# A nanobody interface on a bacterial DNA-binding protein

The target was a DNA-binding protein from Gammaproteobacteria, or possibly one domain of it: MSKIDFSPVNKETSNSFHKQKNLIKKVLAGKSVACEVCKQPLFLVPKNKEGQAYIQCKKACTHIELEVEN

The starting binder was a nanobody (VHH) of 123 residues: EVQLLESGGGEVQPGGSLRLSCAASGFTISTSIMSWYRQAPGKQREWVSVIHTRGSTIYAESVKGRFTISRDNAKNTLYLQMSSLRAEDTAVYYCVRLELRPGPKPHTLLHYWGQGTLVTVKP

The site included a helical face, running from target F17 to A29, and a strand near the end of the chain, where hydrophobic L66 and V68 alternated with acidic E67 and E69. The binder's CDR3 loop lay against both and paired with the strand through backbone hydrogen bonds. CDR1 and CDR2 met the end of the helix, while CDR2 and the framework reached the target loop around P46.

All structures and binding effects described here were computed, and none was measured. Numbering is sequential along each chain and follows no antibody scheme. Each step made substitutions in the incumbent, the best binder so far, and was judged against it.

## The CDR3 strand and the CDR2 edge

Step 1 was G103→W/T108→Y. Binder G103 had only grazed target F17, while T108 had rested against E67 and E69. In this variant, the predicted interaction with the target was greatly weakened. No reliable bound arrangement emerged, so the new contacts were unknown. Two large aromatic rings may have been hard to accommodate, or the loop may have needed glycine's flexibility.

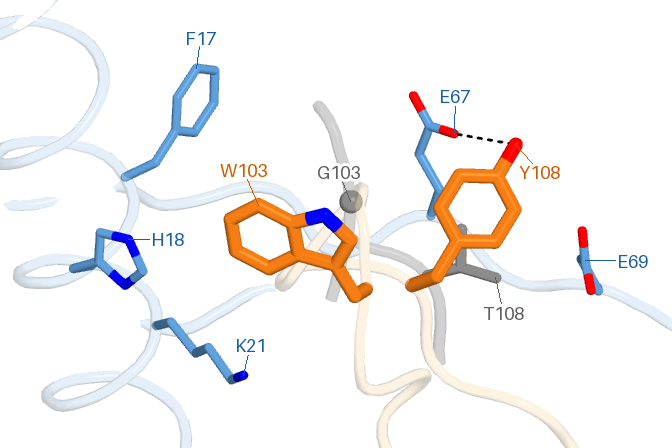
T108→Y and G103→W near target F17, K21, E67 and E69, with old side chains in gray, new ones in orange and target residues in blue. In every panel, a dashed line is a polar contact in that particular model; the text counts only contacts that most of the models share.

Step 2 was H52→F/T53→F/L109→Y. In CDR2, H52 had lain against target L28, A29 and G30, and T53 had brushed L28 and A29. Binder L109 had contacted target L66 while its backbone bonded to E67 and E69. With these substitutions, the binder was predicted to bind far less avidly. Its placement was uncertain, and none of the three larger side chains could be singled out as the cause.

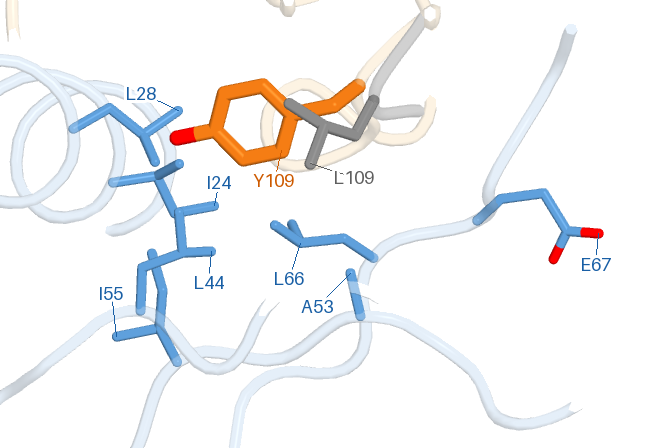
L109→Y, laid onto the incumbent's pose, among target I24, L28, L44 and L66.

Step 3 was V50→L/T108→L. Binder V50 had made glancing contact with target P46, and T108 had sat beside the strand's two glutamates. Computed affinity fell relative to the incumbent, and no dependable pose was found. Threonine's branched side chain favors an extended backbone and its hydroxyl suits polar surroundings, so leucine may have been a poorer match for this stretch.

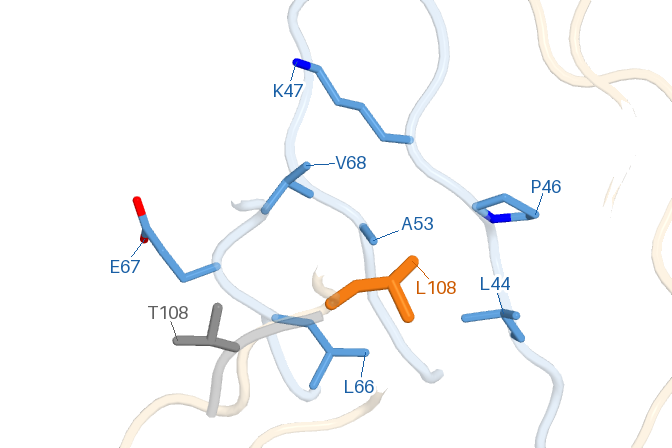
T108→L, superimposed on the incumbent's pose, near target L66, E67 and V68.

Step 4 was V50→Q/L100→F/L109→R. Binder V50 had skimmed target P46, L100 had leaned on I24 and L28 of the helix, and L109 had met L66. The modelled interaction was much weaker, with no trustworthy geometry. Both leucines had faced hydrophobic side chains, so a rigid ring at one position and a charge at the other plausibly spoiled the fit.

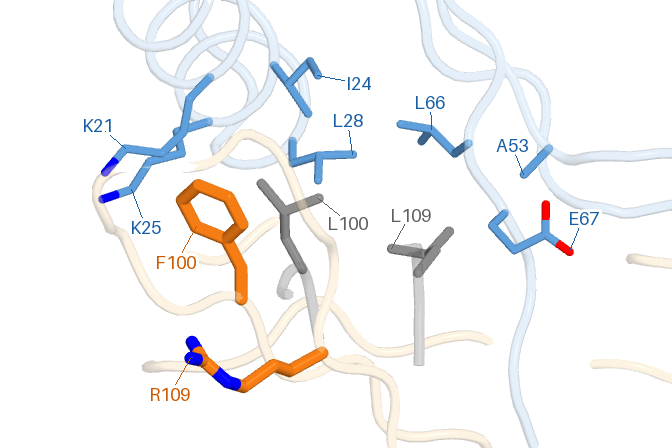
L109→R and L100→F, placed on the incumbent's pose, beside target I24, L28 and L66.

Step 5 was L109→R/H111→K. The original side chains had touched target L66 and V68 respectively, and both backbones had bonded to the strand. The binder was expected to bind far less avidly, and it could not be placed with confidence. Positive charge might seem suited to an acidic strand, but successive strand residues point in opposite directions, and these two positions had faced its hydrophobic side.

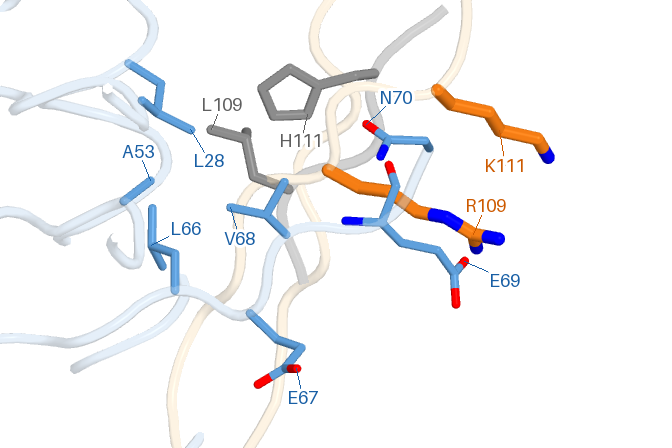
L109→R and H111→K, laid onto the incumbent's pose, along target L66 to N70.

Step 6 was T53→W/L109→H. Binder T53 had been at the fringe of target L28 and A29, and L109 had covered L66. Predicted affinity fell steeply, leaving no credible contacts to inspect. Histidine is usually neutral, so if position 109 contributed, shape or polarity probably mattered even without a full charge. The bulky tryptophan could also have been responsible.

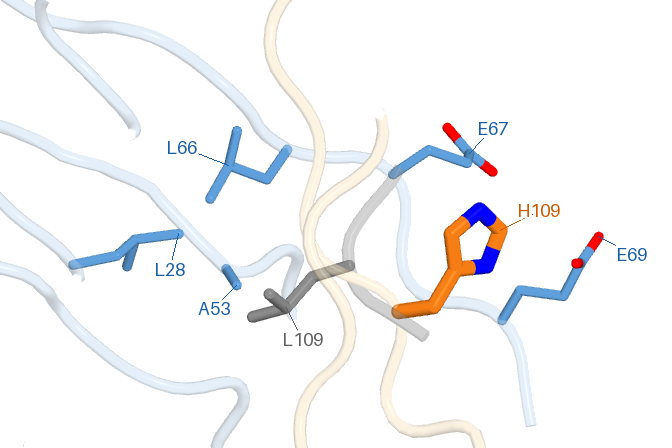
L109→H, overlaid on the incumbent's pose, near target L28, A53 and L66.

Step 7 was L100→Y/L109→K, replacing the leucines that had contacted target I24, L28 and L66. The computed interaction was greatly weakened, and the pose was unresolved. Tyrosine, arginine, histidine and lysine at 109 had now all accompanied large losses. That suggested a need for an aliphatic side chain there, although the position was never changed alone.

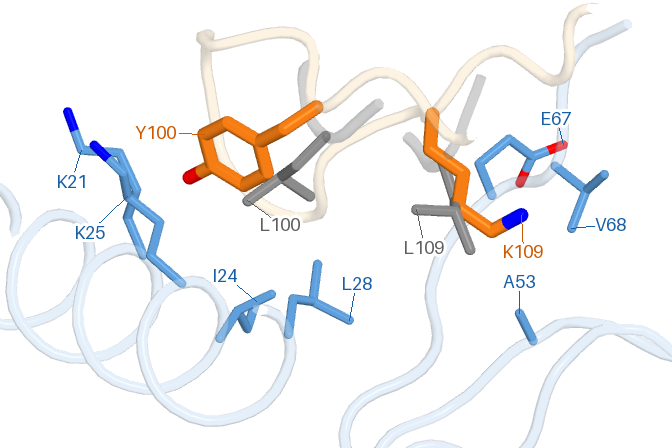
L109→K and L100→Y, set on the incumbent's pose, near target I24, L28, E67 and V68.

## CDR3 along the target helix

Step 8 was T53→M/L100→F/P102→Y. Binder T53 had lightly touched target L28 and A29, L100 had met I24 and L28, and P102 had rested on K21. With these changes, the binder was predicted to bind less avidly. No secure pose explained the result, though two aromatic rings may have crowded the helix.

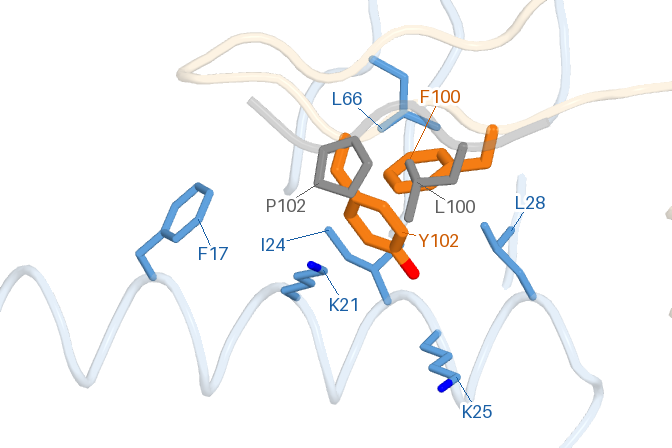
L100→F and P102→Y beside target F17, K21, I24 and L28.

Step 9 was L100→I/P102→S/H107→L. Alongside the helix contacts of L100 and P102, binder H107 had lain against target F17, K21 and I24, with its backbone bonded to E67. Modelled affinity fell, and the new contacts could not be established. Serine offers less nonpolar surface than proline, leucine lacks histidine's flat ring, and isoleucine branches closer to the backbone than leucine. Any of these might have loosened the packing.

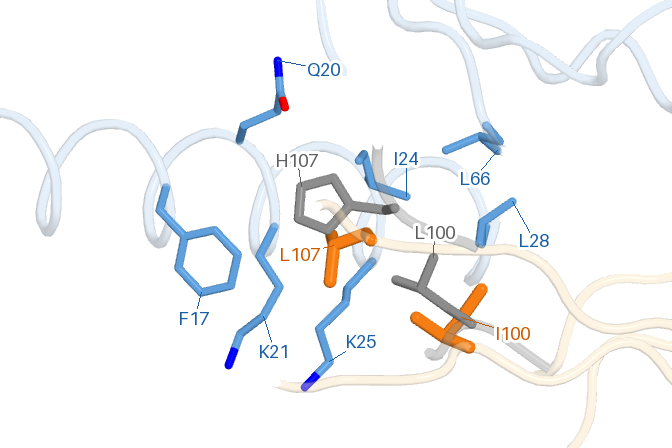
H107→L and L100→I, laid onto the incumbent's pose, near target F17, K21, I24 and L28.

Step 10 was L100→R/K105→H/H111→K. Binder L100 had contacted target I24 and L28, K105 had just reached Q20, and H111 had lain on V68. The predicted interaction was severely weakened, without a reliable pose. One likely cost was placing charges against hydrophobic partners, and the target helix already carried lysines that could have repelled R100.

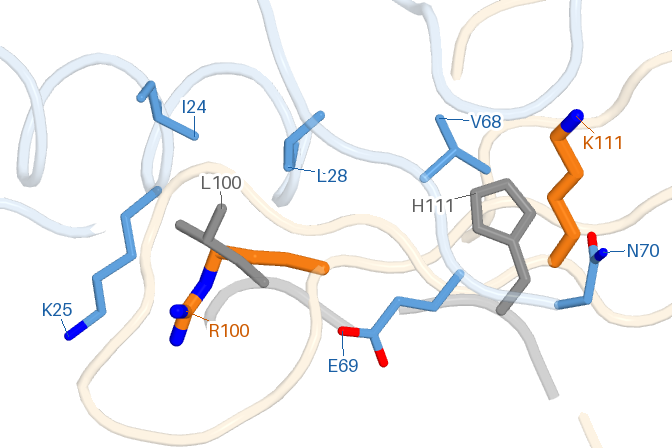
H111→K and L100→R with target I24, K25, L28, V68 and E69.

## Around the backbone pairing

Step 11 was H107→F/T108→I/L110→P. Binder H107 had touched the helix and bonded to target E67, T108 had met E67 and E69, and L110 had rested on E69. The binder was expected to bind much less avidly, and its position was uncertain. Proline lacks an amide hydrogen and fits poorly in paired strands, so it may have distorted the backbone between binder L109 and H111, both bonded to the target. The effects of the three substitutions could not be separated.

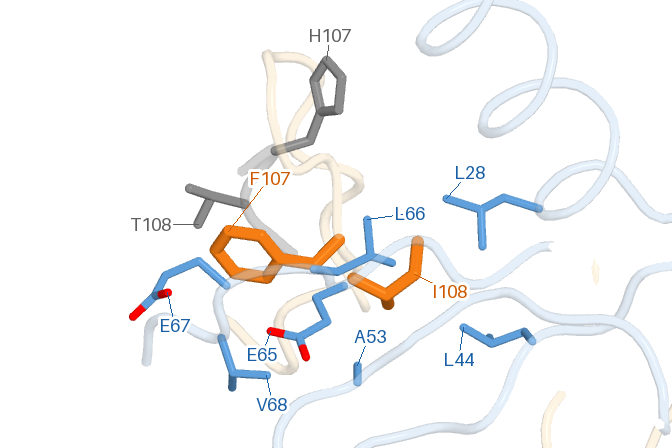
H107→F and T108→I, superimposed on the incumbent's pose, near target L28 and E65 to V68.

Step 12 was I33→P/P106→T/T108→F. In CDR1, I33 had contacted target L28, while binder P106 and T108 had both met E67, and T108 also E69. Computed affinity fell sharply, and no convincing complex formed. Proline could have disturbed the base of CDR1, and a larger side chain at 108 again accompanied a loss.

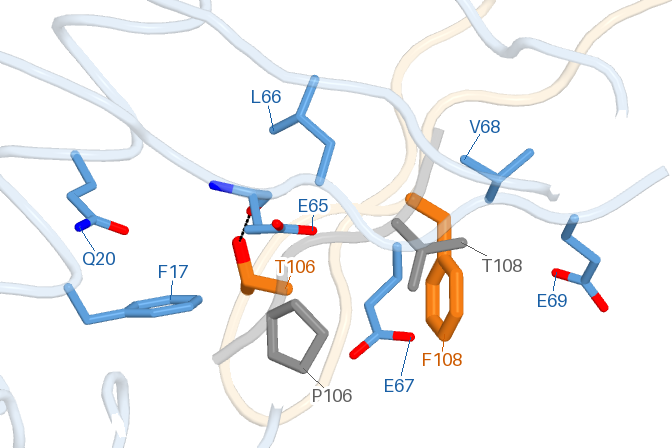
T108→F and P106→T near target F17, Q20, E67 and E69.

## CDR2 and the tip of CDR3

Step 13 was H52→F/P106→K. Binder H52 had covered target L28, A29 and G30 at the end of the helix, and P106 had leaned on E67. In this variant, the predicted interaction was greatly strengthened, and it became the incumbent. F52 kept the histidine's contacts and also reached target L44, plausibly because a wholly nonpolar ring suited the patch formed by the two leucines. K106 lay against E67, a favorable match of charges, though without a salt bridge in this model.

Both substitutions were carried forward, and neither could take sole credit. H52→F had also been part of step 2, which showed how little a losing combination could say about any one member.

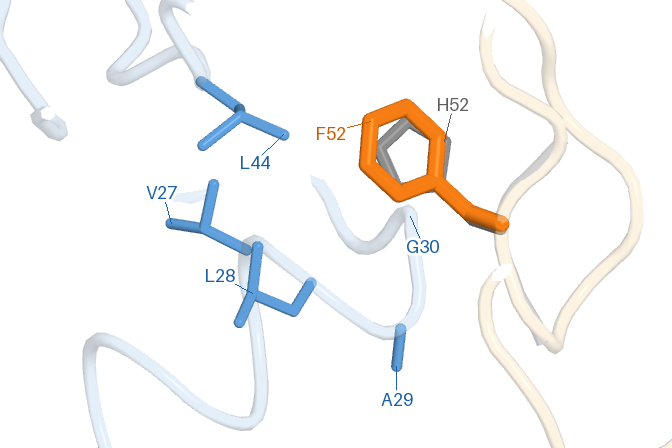
H52→F among target V27, L28, A29, G30 and L44.

Step 14 was P102→I/H107→F/L110→K. In the new incumbent, P102 had touched target F17 and K21, and L110 had rested on E69. Binder H107 had contacted F17, Q20, K21 and I24, with a hydrogen bond to Q20. With these substitutions, the binder was predicted to bind more avidly, and all three passed into the next incumbent.

F107 gave up the bond to Q20 but kept the helix contacts and the backbone bond to E67, and added target I64 and L66. It thus appeared to fill a hydrophobic space between helix and strand. I102 retained the proline's partners, while K110 stayed against acidic E69 and gained contact with N70, including a hydrogen bond to its backbone. Elsewhere, binder K106 formed a salt bridge with E67, whereas R101 lost its bridge to E69, V50 its packing against target P46, and F52 its contact with target A29. The gains presumably outweighed these losses, but only the combination was tested.

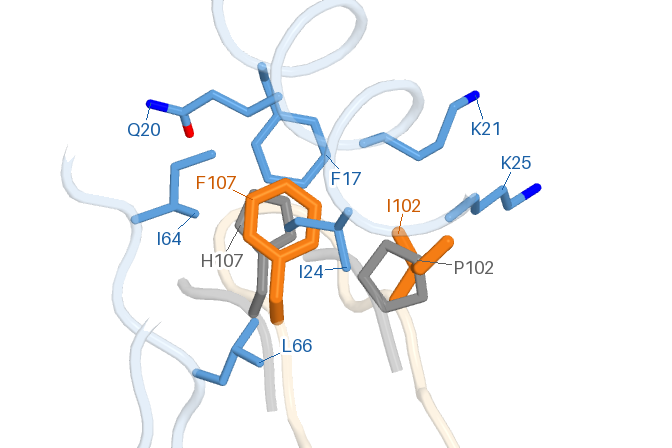
H107→F and P102→I with target F17, Q20, K21, I24, I64 and L66.

Step 15 was F52→Y/K110→P/H111→Q. Binder F52 had contacted target L28, G30 and L44, K110 had engaged E69 and N70, and H111 had covered V68 while its backbone bonded to E69. Modelled affinity fell far below the incumbent's, and no firm pose remained. As in step 11, proline at 110 may have disrupted the strand pairing. Tyrosine's hydroxyl could also have been costly in a nonpolar patch.

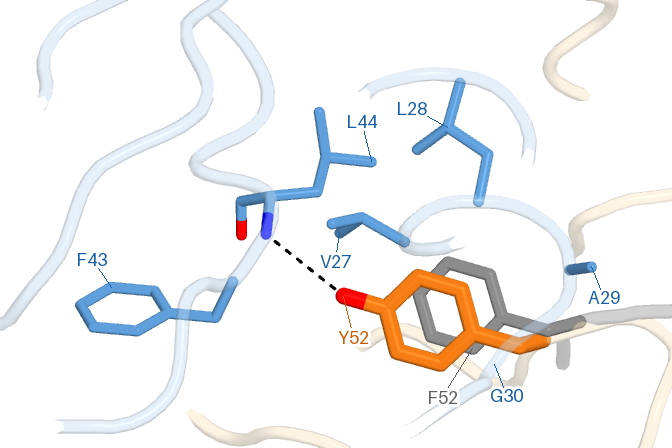
F52→Y near target L28, G30, F43 and L44.

Step 16 was P104→F/K106→R/F107→L. Binder P104 had grazed target F17, K106 had formed the salt bridge with E67, and F107 had spanned helix and strand. The computed interaction was greatly weakened. F104 found no lasting partner, and R106 preserved the salt bridge. L107 touched only F17 and K21, losing the other packing contacts and the backbone bond to E67. Binder I102 also parted from target F17, and L109 from L66. Removing the ring at 107 was therefore the likeliest cause, consistent with step 9, though neither step isolated it.

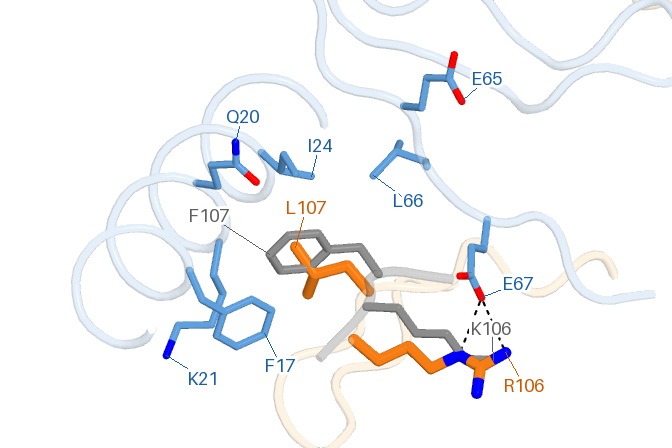
F107→L and K106→R near target F17, K21, I24, L66 and E67.

## The interface as a whole

The best design came from step 14, carried H52→F/P102→I/P106→K/H107→F/L110→K, and was predicted to bind far better than the start.

Its sequence was: EVQLLESGGGEVQPGGSLRLSCAASGFTISTSIMSWYRQAPGKQREWVSVIFTRGSTIYAESVKGRFTISRDNAKNTLYLQMSSLRAEDTAVYYCVRLELRIGPKKFTLKHYWGQGTLVTVKP

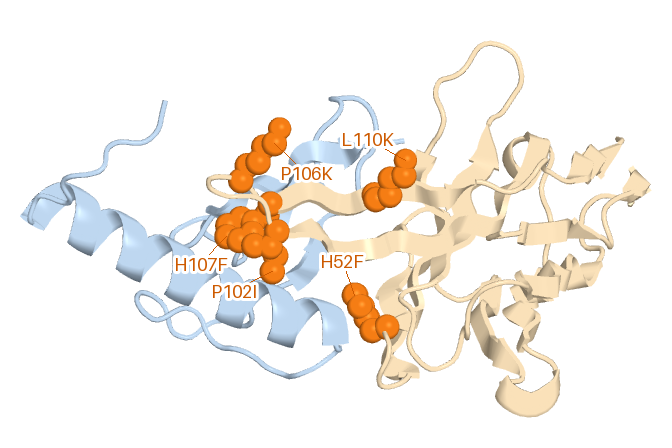
The whole final complex, with the target in pale blue, the binder in pale orange and side chains that differ from the start as orange spheres.

The predictions favored a CDR3 whose backbone at 107, 109 and 111 paired with target E67 and E69. On the hydrophobic side, they favored phenylalanine at 107 between helix and strand, leucine at 109 against L66, leucine at 100 against I24 and L28, and isoleucine at 102 beside F17, with H111 retained over V68. On the acidic side, they favored lysines at 106 and 110, with a small threonine between them at 108. In CDR2, the preferred design placed phenylalanine at 52 against target L28 and L44.

Since every step combined substitutions, the cautions remained inferences. The predictions disfavored variants with charged or aromatic side chains at 100 or 109, lysine or glutamine at 111, larger residues at 108, leucine at 107, or proline at 33 or 110. Overall, they favored an intact strand pairing, closely fitted nonpolar side chains on its hydrophobic side, and added positive charge where it faced the glutamates.